How can an antibody grip a surface where greasy side chains lie among charged ones? The target, the HTH-type transcriptional regulator and antitoxin HigA, presents a largely helical site that mixes leucine, methionine and aromatic rings with glutamate and lysine. A binder has to cover the nonpolar parts without stranding polar groups away from water.

Target sequence: MLKPIKTDEQYEGYLERIYGLMQKNLKTDSKESDELEILSILVKTYEQEYYPVEKPNPIEAIRFRLDQMGVGEVYLGKIIGGSRKSEILAGKRKLNLSQIRKISNELHISADVLVQEY

Starting antibody Fv: VH: QVQLQQSGPRLVRPSQTLSLTCAISGDSVSSKAYSWSWIRQSPSRGLEWLGRTLYLSSLHNDYAVSVKSRITVNPDTSRNQFTLQLNSVTPEDTALYYCARAPFQFRPWANGDYYWGQGTLVTVSS VL: QSALTQPASVSGSPGQSITISCTGTSSDIGYSDYVSWYQQHPDKAPKVLLYEVSKRPSGVSSRFSGSKSGNTASLTISGLQAEDQADYHCSSLAPGNTYVFGGGTKLTVL

Modelled complex:
Amino acid sequence: MLKPIKTDEQYEGYLERIYGLMQKNLKTDSKESDELEILSILVKTYEQEYYPVEKPNPIEAIRFRLDQMGVGEVYLGKIIGGSRKSEILAGKRKLNLSQIRKISNELHISADVLVQEY
Amino acid sequence: QVQLQQSGPRLVRPSQTLSLTCAISGDSVSSKAYSWSWIRQSPSRGLEWLGRTLYLSSLHNDYAVSVKSRITVNPDTSRNQFTLQLNSVTPEDTALYYCARAPFQFRPWANGDYYWGQGTLVTVSS
Amino acid sequence: QSALTQPASVSGSPGQSITISCTGTSSDIGYSDYVSWYQQHPDKAPKVLLYEVSKRPSGVSSRFSGSKSGNTASLTISGLQAEDQADYHCSSLAPGNTYVFGGGTKLTVL
């Protein structure tokens, strides 16, 4: 019955089915609960290939963390130097490995996020 | 980058309809990846999820039970916005109203892609 | 009032760990892992701190962790810092594809 998703039409149909199942108060380990789980896997697989979600821009991740810490851009300047801070925040200069390590350690941002292309 | 810009009146009389607009830039209100929600924060209470609009193959709306009889959330694809209408308001509807883009809950992205508008304080009084 | 129950306030000293609870029912927190936590500083919109019980968006410190057992979700903040002073809200998927929020918890850093 369920097939791998190969077309946008199948994808949309599976999304409608997921939505309908979520309207119900499904019992754990029921037939419909299992169907919802399988559909979620199929939809996830299709989306990863054909509608990839944009990973966060490293600059946006840095700004988010600074705001969360309640500090300003001056704090980033303490980590990587004031002369480079403005260029990096404006996206005019890319992070190097030294900066990525410092920012990851000081702002607690995963290096995987900081190495993303932008 | 997605941005949500709210507009609408800040004072509404009891028994009237509260109407707010949320304009979207950087994304489409018809995106199948996200839903478009209204949430409020009352002075005496915390956050309350009110409802959403969601495009799949058809348009769906989901509303909180507490307001379901009075609420309508409408998308407008031509203006790329969505609206809140809350009928028959009382002073208990005084709140800070937010629009938000929320992921459809089975999306696999890791960054918690919730974007909130700036908020609109609406006072309901005579 | 709120569909989910949170303590009204919690406090801790810098460097300590604190936990904020969020209790619901088998129809919301107990049903699915679509449980989120939001941090809200004064005069700002809430920001997502955790989603799907324990997953952190990029830029959120590993000092924030989440868990769930039965009908109760928990947010734990380790190594408490002054900037953690804020309101914290939980939310959960609820029947009919709706969402519910907790009443919020004010965290004071002493």

Binder residues are marked HC (heavy chain) or LC (light chain), and unmarked residues belong to the target. Numbering runs sequentially along each chain. Every structure here is computed, and every effect comes from comparing predicted interfaces, with nothing measured. Each trial mutates the parent sequence, meaning the best design so far.

Problem 1. If you tried LC Y31F in the binder, what outcome for predicted binding would you anticipate?

Solution. Essentially no change. The CDR-L1 tyrosine rests against L26, whereas phenylalanine, lacking the hydroxyl, only grazes L36. Some HC packing against E12, M22 and E47 also disappears, at no evident cost. The parent sequence stays as it was.

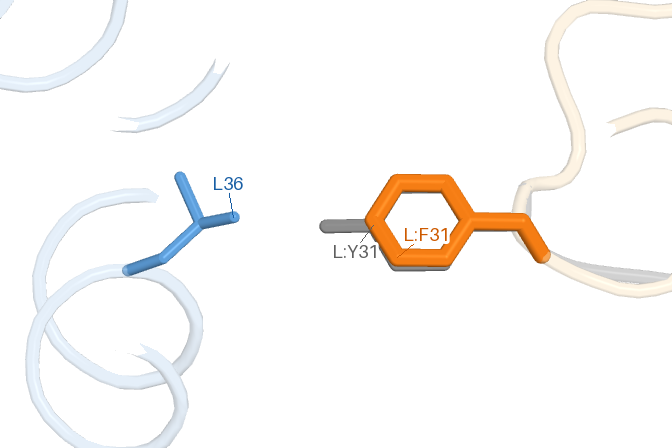
LC Y31F near target L36, with the old binder laid onto the new pose, the old side chain gray, the new one orange and the target residue blue. These views use one predicted model apiece and draw its polar contacts as dashes; the text follows the consensus of the predictions, so the two can differ.

Problem 2. Briefly: HC K32G + LC N97W and predicted binding?

Solution. No real effect. Glycine in CDR-H1 gives up a salt bridge to E12. In CDR-L3, tryptophan trades a hydrogen bond to the Y19 backbone for packing against Y19, and still touches M22. The LC framework gains contacts with H108, so gains may offset losses. Neither mutation is kept.

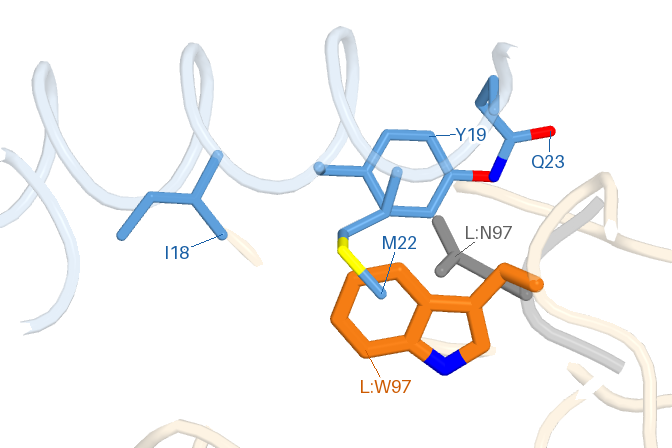
LC N97W with target I18, Y19, M22 and Q23.

Problem 3. Is binding predicted to be better after HC S57T + LC L93V, or not?

Solution. Not better; about the same. Threonine retains a hydroxyl in CDR-H2, preserving the hydrogen bonds to E16 while also touching E12. The shorter valine in CDR-L3 no longer reaches M22, and HC R107 loses its salt bridge to E47. The pair is tolerated but not adopted.

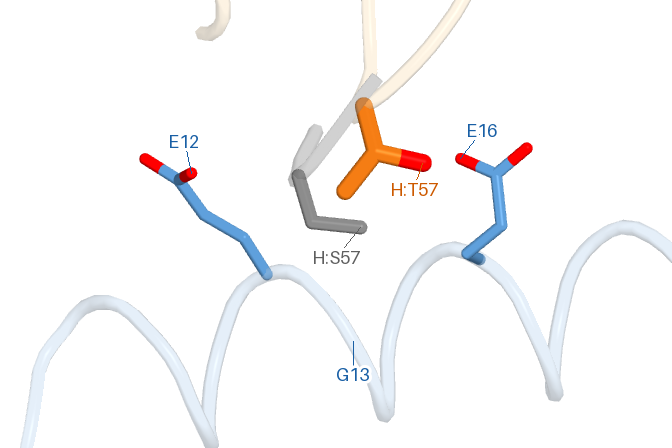
HC S57T beside target E12, G13 and E16.

Problem 4. If you made HC F106L, what would you expect of modelled binding?

Solution. Essentially no change. The CDR-H3 phenylalanine spans I18, M22, L36 and S40, while leucine reaches only M22. A nonpolar contact with that methionine may be enough here. The parent sequence keeps phenylalanine.

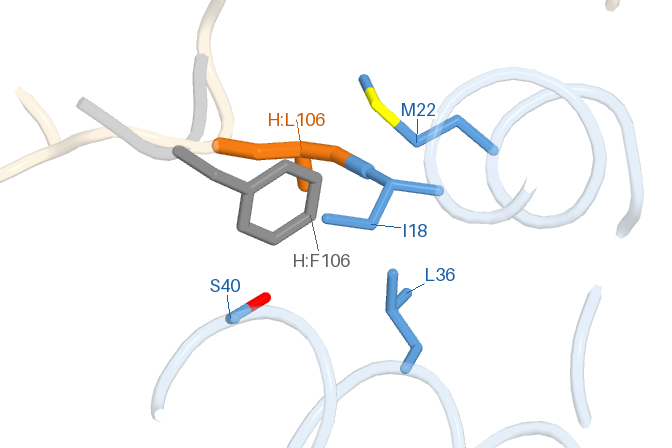
HC F106L with target I18, M22, L36 and S40.

Problem 5. Briefly: LC S58F and computed binding?

Solution. Improves it. Serine at this CDR-L2 position touches only P56, but phenylalanine extends across K55, P56 and V113. The ring probably helps by burying nonpolar surface that serine cannot cover, even though HC Q105 and HC W109 lose packing elsewhere. LC S58F enters the parent sequence.

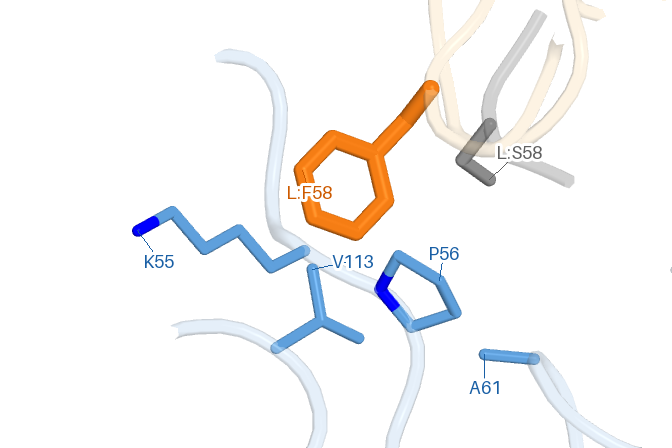
LC S58F with target K55, P56, A61 and V113.

Problem 6. Is predicted binding better after HC S57D, or not?

Solution. Not. It's worse. Aspartate keeps the backbone hydrogen bond to E16 but loses the one made by the serine hydroxyl, and it sets a negative charge beside E12 and E16. Since threonine was tolerated here, repulsion and the missing donor are the likely causes. Serine stays.

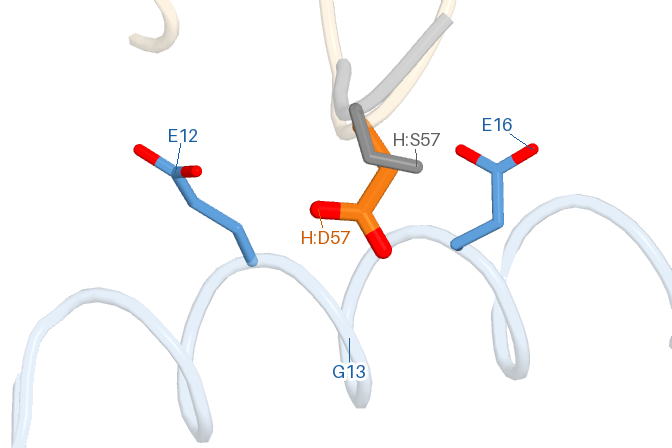
HC S57D beside target E12, G13 and E16.

Problem 7. If you tried HC P108Y + HC W109L, what outcome for predicted binding would you anticipate?

Solution. An improvement. In CDR-H3, tyrosine lies against V53 just as proline did, while leucine loses the tryptophan's glancing contact with that residue. HC D62 also loses a hydrogen bond to Q23. These contacts do not explain the gain, and neither mutation can be credited alone. Both are carried forward.

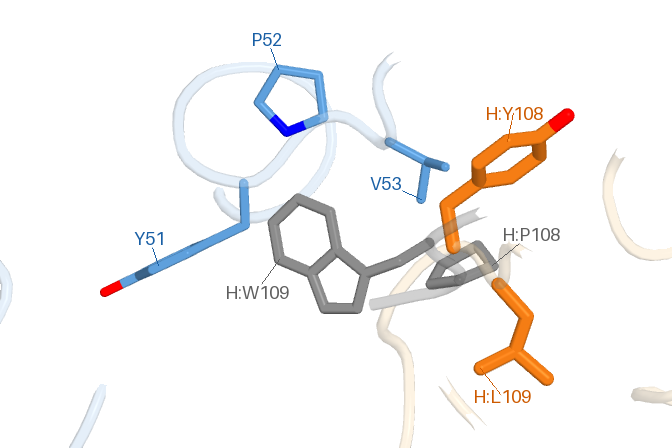
HC P108Y + HC W109L near target Y51, P52 and V53.

Problem 8. In short: HC L109W + LC L93F and modelled binding?

Solution. Improves it. Neither leucine nor the restored tryptophan at HC 109 holds a consistent target contact in this comparison. At LC 93, phenylalanine meets M22 as leucine did. Nearby, LC P95 now touches N25 and LC G96 forms a backbone-to-backbone hydrogen bond with M22, while HC D62 regains its bond to Q23. CDR-L3 may be better seated, though the two mutations cannot be separated. Both join the parent sequence.

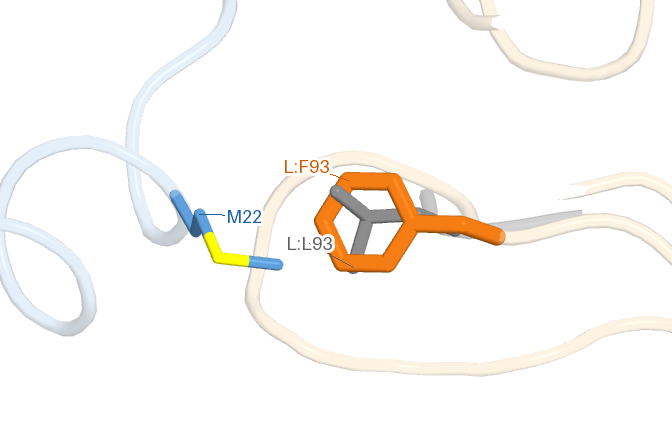
LC L93F next to target M22.

Problem 9. Is binding expected to be better after HC Q105K + LC F58S, or not?

Solution. No, it's worse. Lysine in CDR-H3 exchanges a hydrogen bond to Y11 for contact with M22. Serine at LC 58 keeps P56 but releases K55 and V113, and LC Y31 loses contacts with K24 and N25. Trial 5 suggests that removing the ring is costly, although the lysine may contribute. Both mutations are dropped.

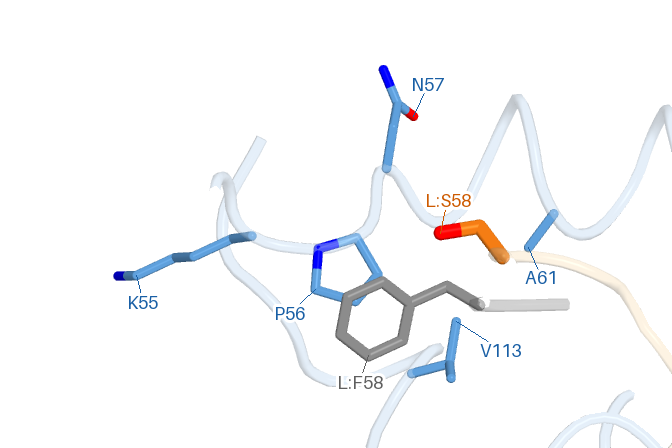
LC F58S with target K55, P56, N57, A61 and V113.

Problem 10. If you introduced HC F104N, how would you expect computed binding to respond?

Solution. With an improvement. The CDR-H3 phenylalanine leans on Y19, whereas asparagine makes no lasting target contact. HC F106 now packs against Y19, and HC S57 gains hydrogen bonds to E12 and E16, while some other packing is lost, including that of HC L54 on Y19. The benefit seems indirect, perhaps because removing a bulky ring lets other residues settle. The mutation is kept.

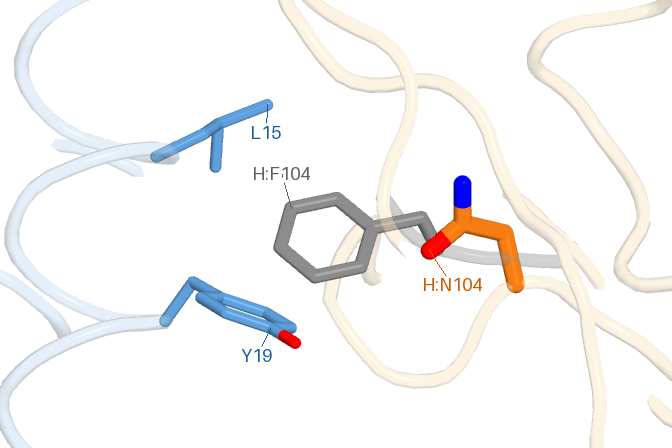
HC F104N near target L15 and Y19.

Problem 11. Briefly: HC R107W and predicted binding?

Solution. Impairs it. In the current parent sequence, this CDR-H3 arginine forms a salt bridge with E12 and lies against L15. Tryptophan contacts Y11, E47 and Y51 instead, and HC S57 loses its backbone bond to E12. Leaving E12 and L15 apparently costs more than is recovered by the new packing and by CDR-L3 backbone bonds gained to M22. Arginine stays.

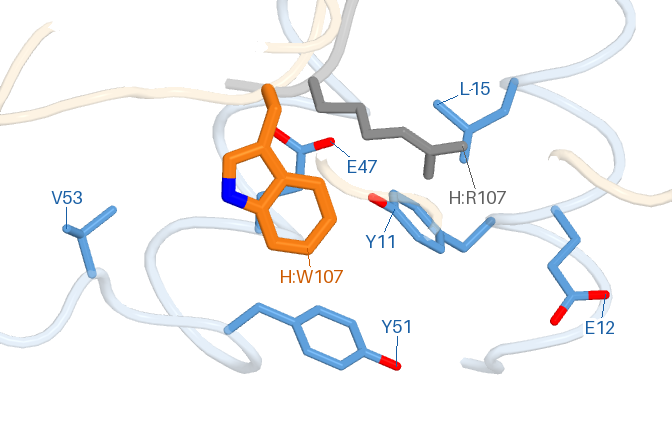
HC R107W with target Y11, E12, L15, E47, Y51 and V53.

Problem 12. Is modelled binding better after HC L56K + HC N61L, or not?

Solution. Not. It's far worse. HC L56 in CDR-H2 nestles against L15, E16 and Y19. Lysine keeps those contacts and adds a hydrogen bond to the L15 backbone, but neighbouring HC S57 and HC S58 lose hydrogen bonds to E12 and E16, respectively. HC 61 only brushes Y19 before and after. A charge in a partly nonpolar spot may unsettle the loop, though the trial does not isolate that mutation. Neither is retained.

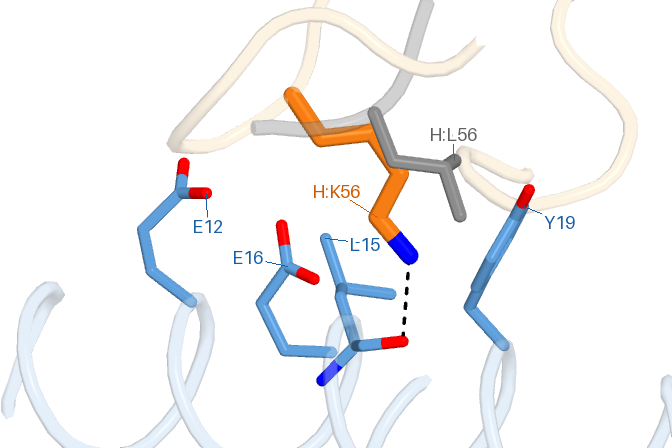
HC L56K with target E12, L15, E16 and Y19.

Problem 13. If you tried HC Y108W + HC Y115E, what outcome for predicted binding would you anticipate?

Solution. Essentially no change. HC Y108 now lies along V43, K44 and E47. Tryptophan shifts that packing to S40 and K44 while keeping the backbone hydrogen bond to E47, so either ring seems to serve. HC 115, also in CDR-H3, has no regular target contact with either side chain. The parent sequence stands.

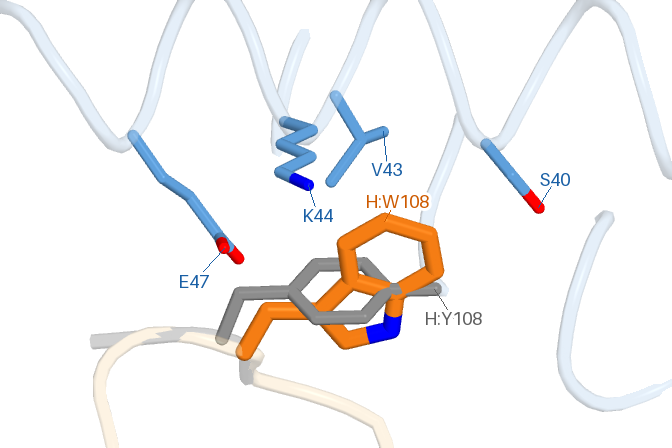
HC Y108W with target S40, V43, K44 and E47.

Problem 14. In short: HC R107Y and computed binding?

Solution. No appreciable effect. Tyrosine replaces the E12 salt bridge with a hydrogen bond and packs against Y11, E12 and L15, though a few contacts slip elsewhere. Unlike tryptophan, it stays with the arginine's partners, which suggests that engaging E12 and L15 matters more than carrying a positive charge. Arginine remains in the parent sequence.

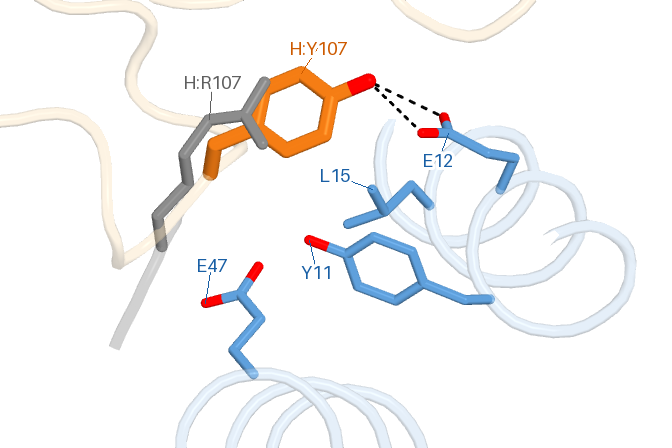
HC R107Y with target Y11, E12, L15 and E47.

Problem 15. Is binding predicted to be better after HC K32N + LC F58W, or not?

Solution. Not better; essentially unchanged. Asparagine gives up the E12 salt bridge, as glycine did in trial 2, again hinting that this bridge is dispensable. At LC 58, both rings cover P56, E60 and A61, with tryptophan touching V113 in place of F64. The larger ring brings no evident advantage in this pairing, and neither mutation is adopted.

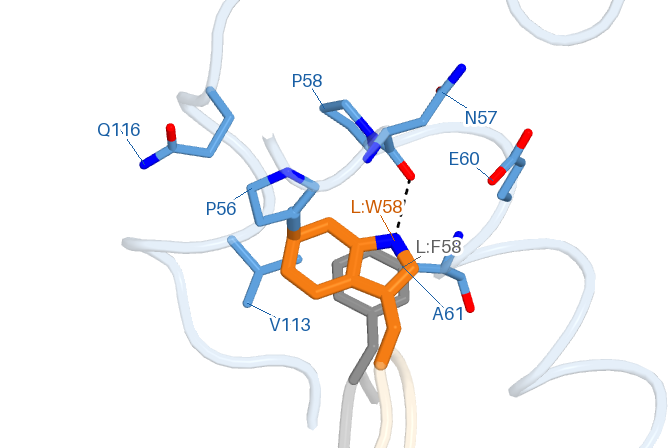
LC F58W with target residues including P56, E60, A61 and V113.

Problem 16. If you made HC L56N + HC H60L, what would you expect of modelled binding?

Solution. A steep decline. Asparagine bonds to the L15 backbone but forfeits the leucine's packing against L15, E16 and Y19. Leucine at HC 60 still meets Y19 but cannot replace the histidine's hydrogen bond to E16. HC S57 also loses its backbone bonds to E12 and E16. Together the mutations appear to loosen both the nonpolar and the polar hold of CDR-H2, and both are discarded.

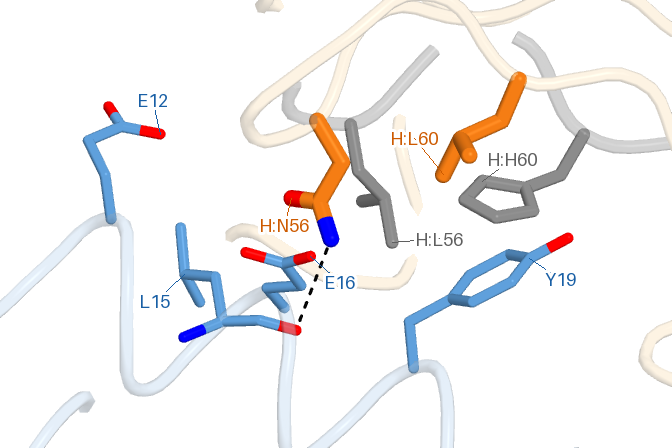
HC L56N + HC H60L with target E12, L15, E16 and Y19.

Problem 17. Briefly: HC S58H and predicted binding?

Solution. No real effect. Like serine, histidine at this CDR-H2 position hydrogen-bonds to E16 through both backbone and side chain. There seems to be room for a larger donor, but no reward for it. Serine stays.

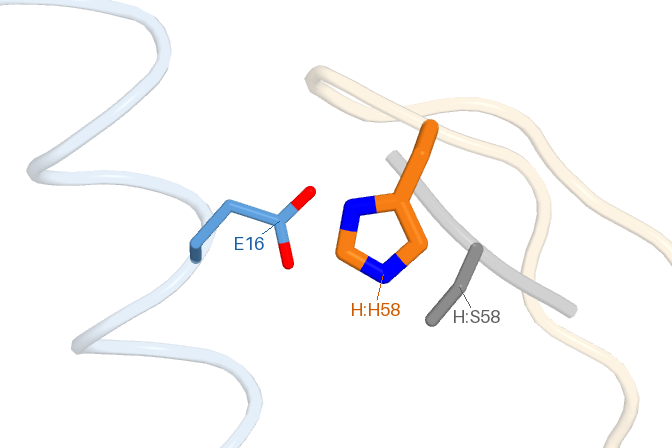
HC S58H beside target E16.

The best design overall is the parent sequence established in trial 10, which differs from the start by HC F104N + HC P108Y + LC S58F + LC L93F. It is predicted to bind far better than the start, although confidence in its modelled interface is only moderate.

Final sequence: VH: QVQLQQSGPRLVRPSQTLSLTCAISGDSVSSKAYSWSWIRQSPSRGLEWLGRTLYLSSLHNDYAVSVKSRITVNPDTSRNQFTLQLNSVTPEDTALYYCARAPNQFRYWANGDYYWGQGTLVTVSS VL: QSALTQPASVSGSPGQSITISCTGTSSDIGYSDYVSWYQQHPDKAPKVLLYEVSKRPFGVSSRFSGSKSGNTASLTISGLQAEDQADYHCSSFAPGNTYVFGGGTKLTVL

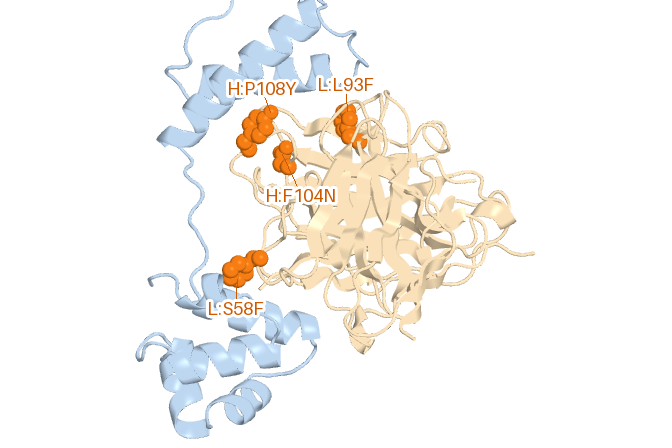
The whole final complex, with the target pale blue, the binder pale orange and side chains that differ from the start shown as orange spheres.

The predictions favor a binder that matches the mixed chemistry of the helix bearing E12, L15, E16 and Y19. In CDR-H2, that means a nonpolar leucine at HC 56, with hydrogen-bond donors at HC 57, HC 58 and HC 60 facing E16. HC 107 does best with a side chain that bonds to E12 while touching L15, as arginine and tyrosine both do.

Around this core, the predictions favor an aromatic ring at LC 58 over P56, and asparagine over phenylalanine at HC 104. The best design also places tyrosine at HC 108 along V43, K44 and E47, and phenylalanine at LC 93 on M22, though each arrived with another mutation. HC F106 and LC N97 help cover Y19 and M22, and HC W109 meets Y11, E47 and Y51.

The changes to avoid are a negative charge at HC 57, tryptophan at HC 107 and, probably, a return to serine at LC 58. The largest predicted losses come from paired mutations that put a charged or polar residue at HC 56 while also altering HC 60 or HC 61, so the packing and hydrogen bonds of CDR-H2 are the features most worth preserving.